Student: The target is an ABM domain-containing protein from Pseudomonadota: MSEAIAVIATVQARPGLEAEVEAIIRPCVIATRQESGCKLYAVHTDPGHPGRFVFIEQWASREALAAHERQAHFLAMVDAFQTRLQGPLQVQILRELI

The starting binder is a nanobody, numbered sequentially rather than by an antibody scheme: EVQLVESGGGVVQPGRSLRLSCAASGFTFSDYFMHWVRQAPGKGLEWIGWILNKEHPNYNPSLKSLVTISRDDSTNTLYLQMNSLRAEDTAIYYCARSEGASGIPEFDYWGKGTLVTVSS

Here is the predicted structure of the unmutated complex.
Amino acid sequence: MSEAIAVIATVQARPGLEAEVEAIIRPCVIATRQESGCKLYAVHTDPGHPGRFVFIEQWASREALAAHERQAHFLAMVDAFQTRLQGPLQVQILRELI
Amino acid sequence: EVQLVESGGGVVQPGRSLRLSCAASGFTFSDYFMHWVRQAPGKGLEWIGWILNKEHPNYNPSLKSLVTISRDDSTNTLYLQMNSLRAEDTAIYYCARSEGASGIPEFDYWGKGTLVTVSS
Repeated sequence: MSEAIAVIATVQARPGLEAEVEAIIRPCVIATRQESGCKLYAVHTDPGHPGRFVFIEQWASREALAAHERQAHFLAMVDAFQTRLQGPLQVQILRELI
Repeated sequence: EVQLVESGGGVVQPGRSLRLSCAASGFTFSDYFMHWVRQAPGKGLEWIGWILNKEHPNYNPSLKSLVTISRDDSTNTLYLQMNSLRAEDTAIYYCARSEGASGIPEFDYWGKGTLVTVSS
């Protein structure tokens, strides 16, 4: 059966575009938290790495994550990222050990 | 059986353009994210971009100005247009399928690749 999953995603803004990237992320977070399959969706900065945003996520299932990745708010966010990031998103899909 | 078959590779001169194709069969093509990935000699895999539908191609930011990804759902074909090719674009180019946008960890099927050699 489908099991809950965790996701760690890292986004690196281009130098000088950090505030723009944050502004793009905020509406996606608000909408994502309303998705029935979303158990956790929180975005963090790393004080030692300017412009690095780390998404810590939990989803009810792999299917819930796939549904999220088709939502208008997700697609709008990744489209807006295309001119503002240093490289592609770095994503780890994880299962709970304990 | 899911199959992805790339074509269009070959030897091209620097500055030229090349269009690669990926013929898909065995699944409902329009339901999936389709990706291009390349591997230059001696290098790791480099994700080029994905496309879910005609309106939402998404690219590796470092390659965005160099490539265009498109899909034709009526012919189950994925395309990669590459312009102003450089020697560093020499690589094996793969197409891949996924249910989600999270890149390589979500790829469930890969093509065998097509070799592009950019040589003066």

Tutor: All structures and binding changes here are computed predictions, not measurements.

Student: In the first round, does the N58D+E106S variant lose affinity for the target?

Tutor: Yes, predicted affinity falls sharply, so the starting design stays. Binder N58, in CDR2, hydrogen-bonds to the backbone of target V78, while binder E106, in CDR3, forms a salt bridge with target R62. The variant cannot be placed reliably, and neither swap can be blamed alone.

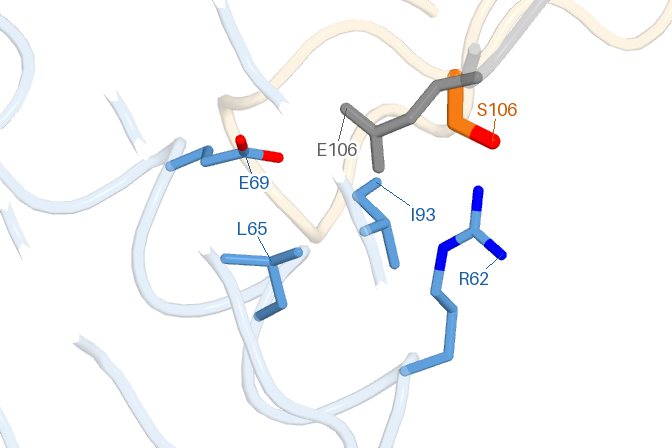
E106S is overlaid on the earlier pose, with the old side chain gray, the new one orange and target R62, L65, E69 and I93 blue. These views use one predicted model apiece and draw its polar contacts as dashes; a bond that most other predictions lack is treated as absent in the text.

Student: What does P105Q do to affinity?

Tutor: Predicted affinity increases, making this the best design so far. The CDR3 proline has no steady contact, whereas glutamine hydrogen-bonds to the backbone of target V91, a plausible source of the gain.

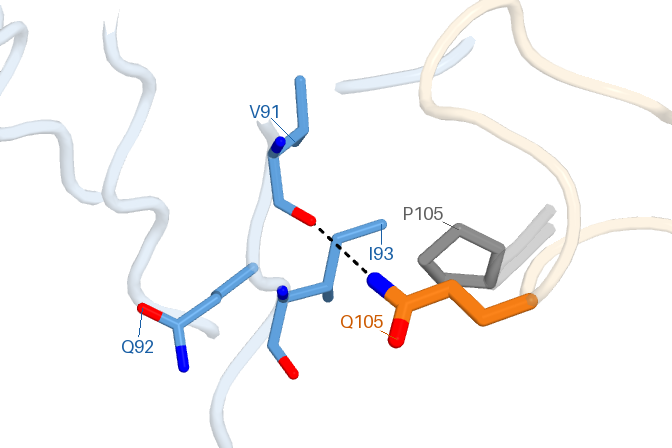
P105Q is shown beside target V91, Q92 and I93.

Student: Is S102L tolerated without loss of affinity?

Tutor: No, modelled affinity drops, and serine stays. Binder S102 hydrogen-bonds to target E69 and touches V91 and I93. Leucine rests against target L65, E69, F74 and V91, but here the added packing apparently fails to repay the lost bond.

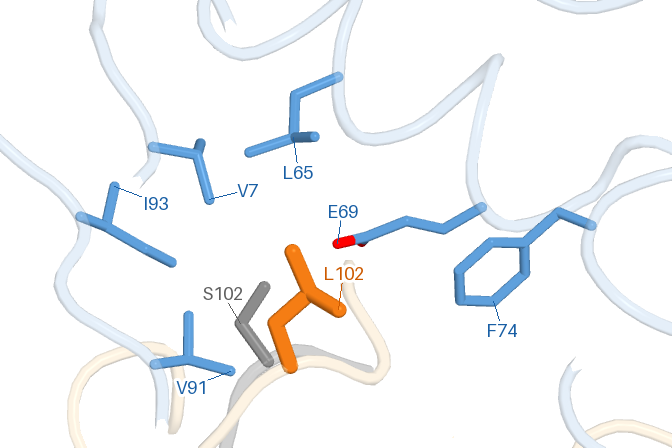
S102L is shown among target L65, E69, F74 and V91.

Student: Does the D31S variant lose affinity?

Tutor: No, predicted affinity is about the same, and the swap is not kept. Both residues at this CDR1 position make a backbone hydrogen bond with target R70, so the side chain seems to matter little.

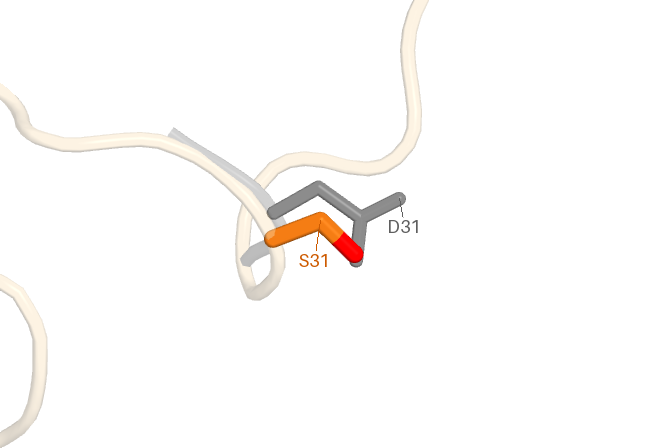
D31S is shown with no target residue near enough to draw.

Student: How does A101P affect affinity?

Tutor: Computed affinity decreases greatly, so alanine stays. Binder A101, in CDR3, makes a backbone hydrogen bond with target E69 and nestles against E69 and F74. Proline lacks an amide hydrogen and restricts the backbone, which could disrupt this fit, though the variant has no trustworthy pose.

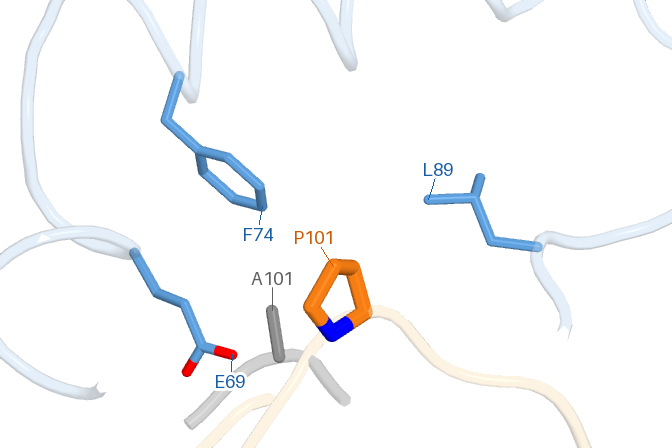
A101P is shown near target E69, F74 and L89.

Student: Is A101R tolerated?

Tutor: No, the predicted loss is large, and alanine again stays. No dependable pose shows what replaces its contacts with target E69 and F74. Arginine could in principle pair with that glutamate, but may simply be too long for the space.

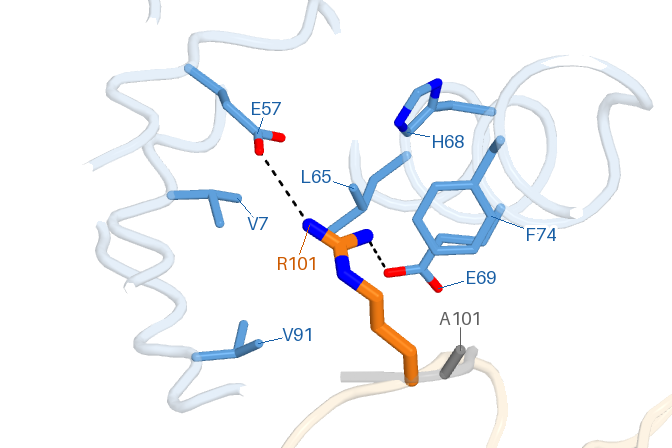
A101R is shown with target residues including L65, H68, E69 and F74.

Student: Does F33V cost affinity?

Tutor: Yes, a great deal in the prediction, so it is discarded. Binder F33, in CDR1, lies against target E69 and R70. Valine probably cannot cover what the broad ring does, although the variant's placement is uncertain.

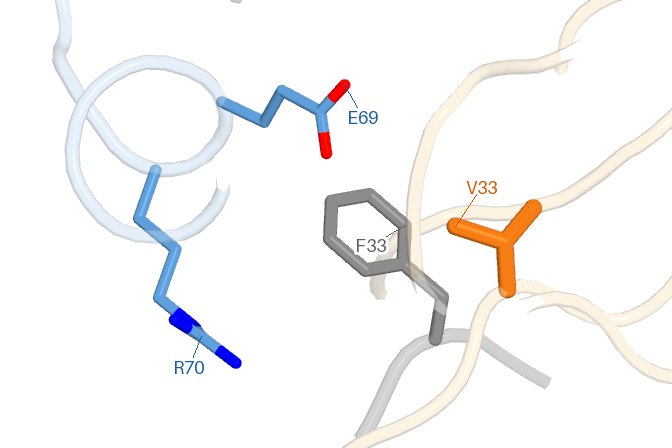
F33V is shown beside target E69 and R70.

Student: What is the effect of P57A+S102L?

Tutor: Predicted affinity increases, and both swaps join Q105 in the best design so far. In CDR2, binder P57 only grazes target Q82, whereas alanine makes a backbone hydrogen bond with it. Binder L102 again trades the bond to target E69 for packing that includes L65 and F74. Elsewhere, binder W50 loses contact with target L75, and binder A101 stops packing against target E69.

Since S102L alone scores worse, P57A evidently helps alongside leucine, perhaps by freeing the backbone. Its effect without leucine is unknown.

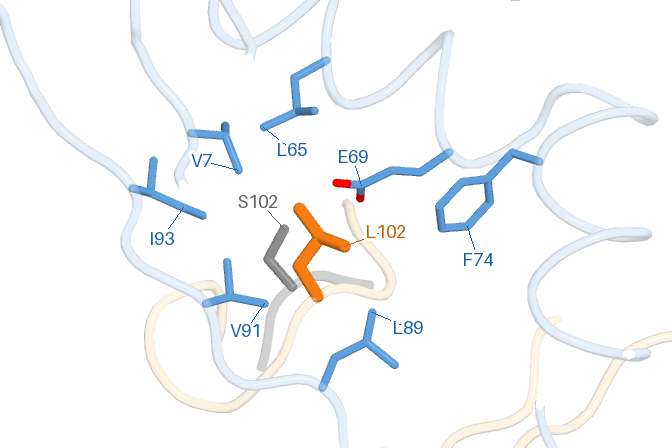
S102L, one of the paired swaps, is shown among target L65, E69, F74 and V91.

Student: Is L52Y tolerated without loss of affinity?

Tutor: No, modelled affinity falls steeply, so leucine stays. Binder L52, in CDR2, touches target L75, and tyrosine reaches R70 as well. However, binder F33 exchanges its contact with target E69 for L75, and binder N60 loses target P88. The larger ring may unsettle the surrounding fit.

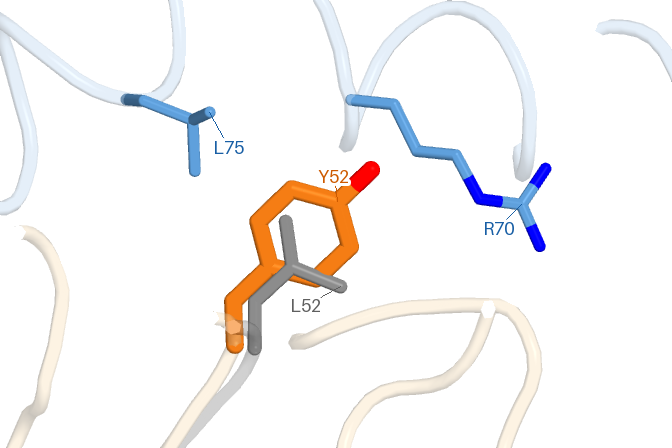
L52Y is shown beside target R70 and L75.

Student: Does the Q105P reversal lose affinity?

Tutor: No, it gains predicted affinity and becomes the best design so far. The hydrogen bond to target V91 goes, as does binder L52's contact with target L75, but proline now lies against target V91 and I93. It had no steady contact originally, so the intervening swaps may have changed how the loop sits.

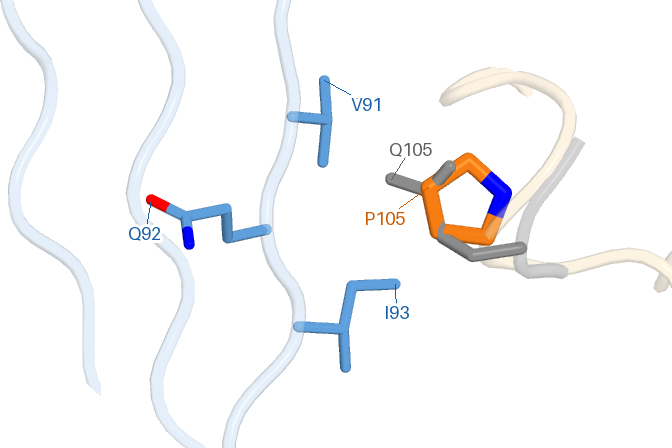
Q105P is shown beside target V91, Q92 and I93.

Student: How does E106D affect affinity?

Tutor: Computed affinity decreases, and glutamate stays. Both acids touch target I93 and sit near the like charge of target E69. Aspartate gains a salt bridge with target R62, which glutamate now lacks, but binder L102 trades target F74 for I93. That altered packing may outweigh the bridge.

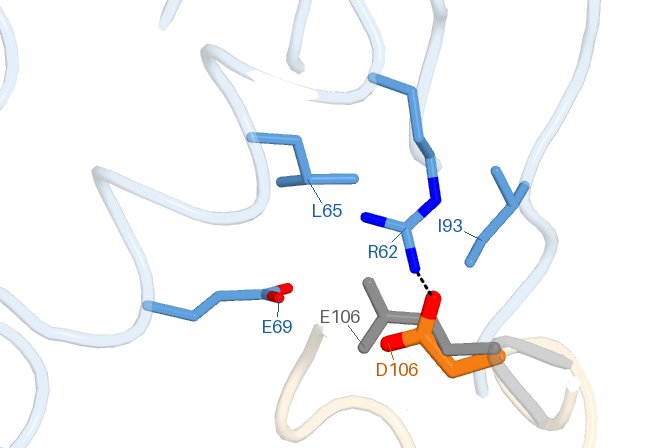
E106D is shown among target R62, L65, E69 and I93.

Student: Is E99L tolerated?

Tutor: Yes, with predicted affinity about unchanged, though it is not carried forward. This CDR3 position loses its packing against target R62 but keeps its backbone hydrogen bond with target R70, suggesting that the acidic side chain is dispensable.

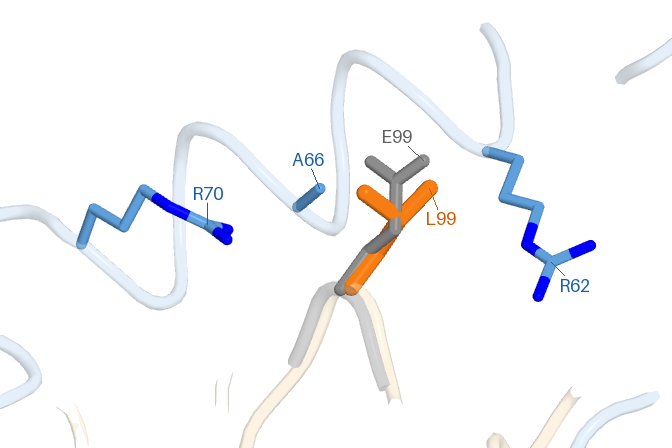
E99L is shown near target R62, A66 and R70.

Student: Does the N58Y+E106G variant lose affinity?

Tutor: Yes, the predicted loss is severe, and neither swap is kept. Tyrosine spreads over target V78, F81, Q82 and L89 but gives up asparagine's hydrogen bond to V78, while glycine scarcely reaches target I93. Binder A57 also loses its bond to target Q82, and binder L102 loses target F74. This round cannot separate the two swaps.

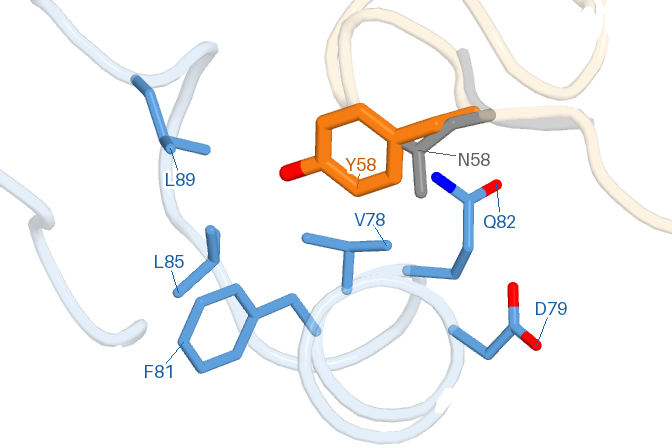
N58Y is shown among target V78, F81, Q82 and L89.

Student: What does L102H do to affinity?

Tutor: Modelled affinity decreases, so leucine stays. Histidine restores a hydrogen bond to target E69 and touches I93, but leaves target L65 and F74. In this version of the binder, those hydrophobic contacts appear more valuable than the bond.

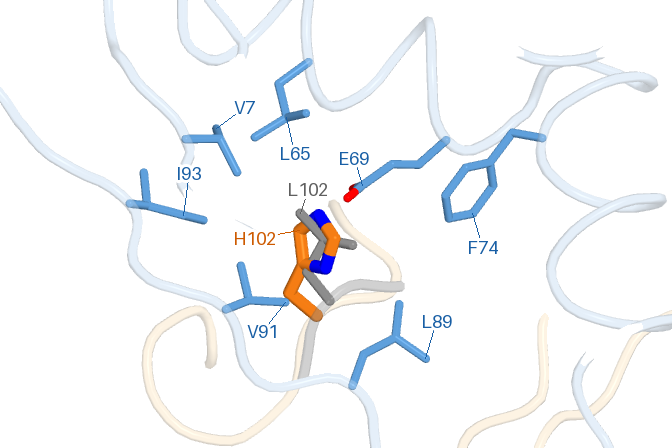
L102H is shown among target L65, E69, F74, V91 and I93.

Student: Is L102I tolerated without loss of affinity?

Tutor: No, predicted affinity drops heavily, and the swap is set aside. Isoleucine likewise touches target I93 and misses L65 and F74, but offers no side-chain hydrogen bond. Binder P105 also loses target V91 and I93. Branching closer to the backbone may displace the loop, so hydrophobicity alone seems insufficient.

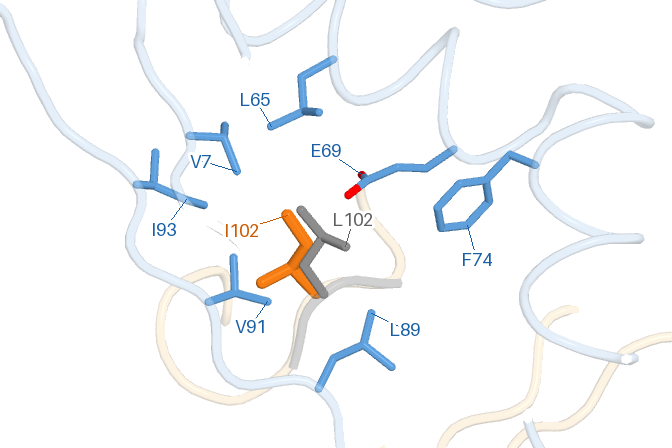
L102I is shown among target L65, E69, F74, V91 and I93.

Student: Does A57T+L102Y cost affinity?

Tutor: No, predicted affinity is roughly preserved, and the best design so far stands. Threonine keeps the backbone bond with target Q82, though binder K64 loses contact there. Tyrosine leaves target L65 but retains F74 and V91, reaches V7, hydrogen-bonds to target E57 and makes a backbone bond with target E69. The swaps could each be neutral or could offset one another.

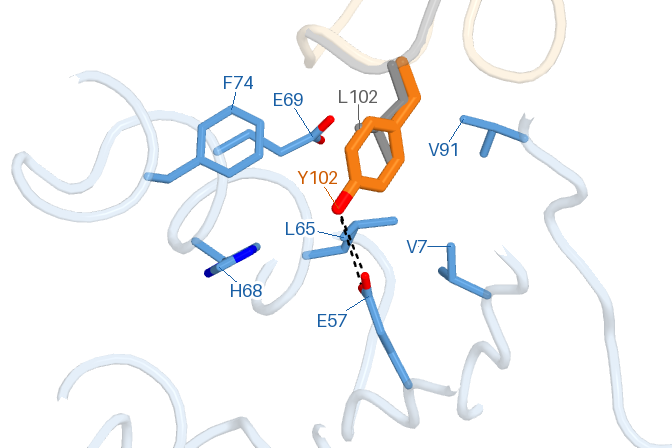
L102Y is shown among target V7, E57, E69, F74 and V91.

Student: Which design is best overall?

Tutor: The one carrying P57A+S102L, with binder position 105 back to proline. It has a confidently modelled interface and is predicted to bind far better than the start: EVQLVESGGGVVQPGRSLRLSCAASGFTFSDYFMHWVRQAPGKGLEWIGWILNKEHANYNPSLKSLVTISRDDSTNTLYLQMNSLRAEDTAIYYCARSEGALGIPEFDYWGKGTLVTVSS

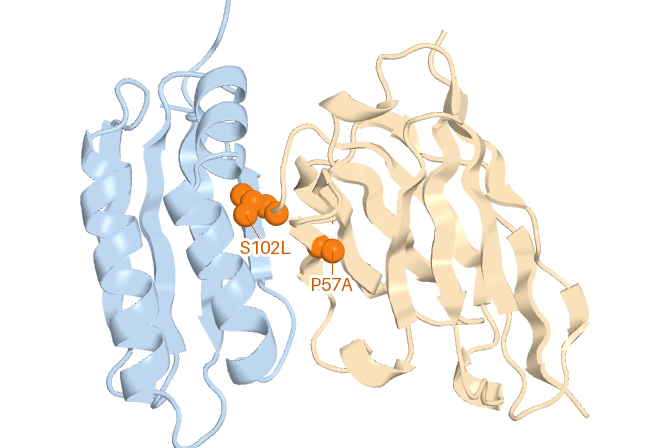
The final complex is shown with the target pale blue, the binder pale orange and the side chains changed by P57A+S102L as orange spheres.

Student: What does this target want from a binder?

Tutor: Around target E69, R70 and F74, the predictions favor an aromatic ring at binder position 33 and a small alanine at 101. They favor binder L102, paired with A57, to cover target L65, F74 and V91, although tyrosine paired with T57 does about as well. With A57 and L102 present, binder P105 suits the target's V91 and I93, and glutamate beats aspartate at binder position 106.

Binder A57, N58 and Y59 supply hydrogen bonds to target V78 and Q82, while framework W47, N60 and P61 meet target P88. Binder positions 31 and 99 keep their backbone bonds through the swaps tried and appear more forgiving.

In the binder, the predictions argue against valine at 33, tyrosine at 52, proline or arginine at 101, histidine or isoleucine at 102, and both paired changes at 58 and 106. They also favor judging each swap in context, since the better residue at 105 changes with the rest of the design.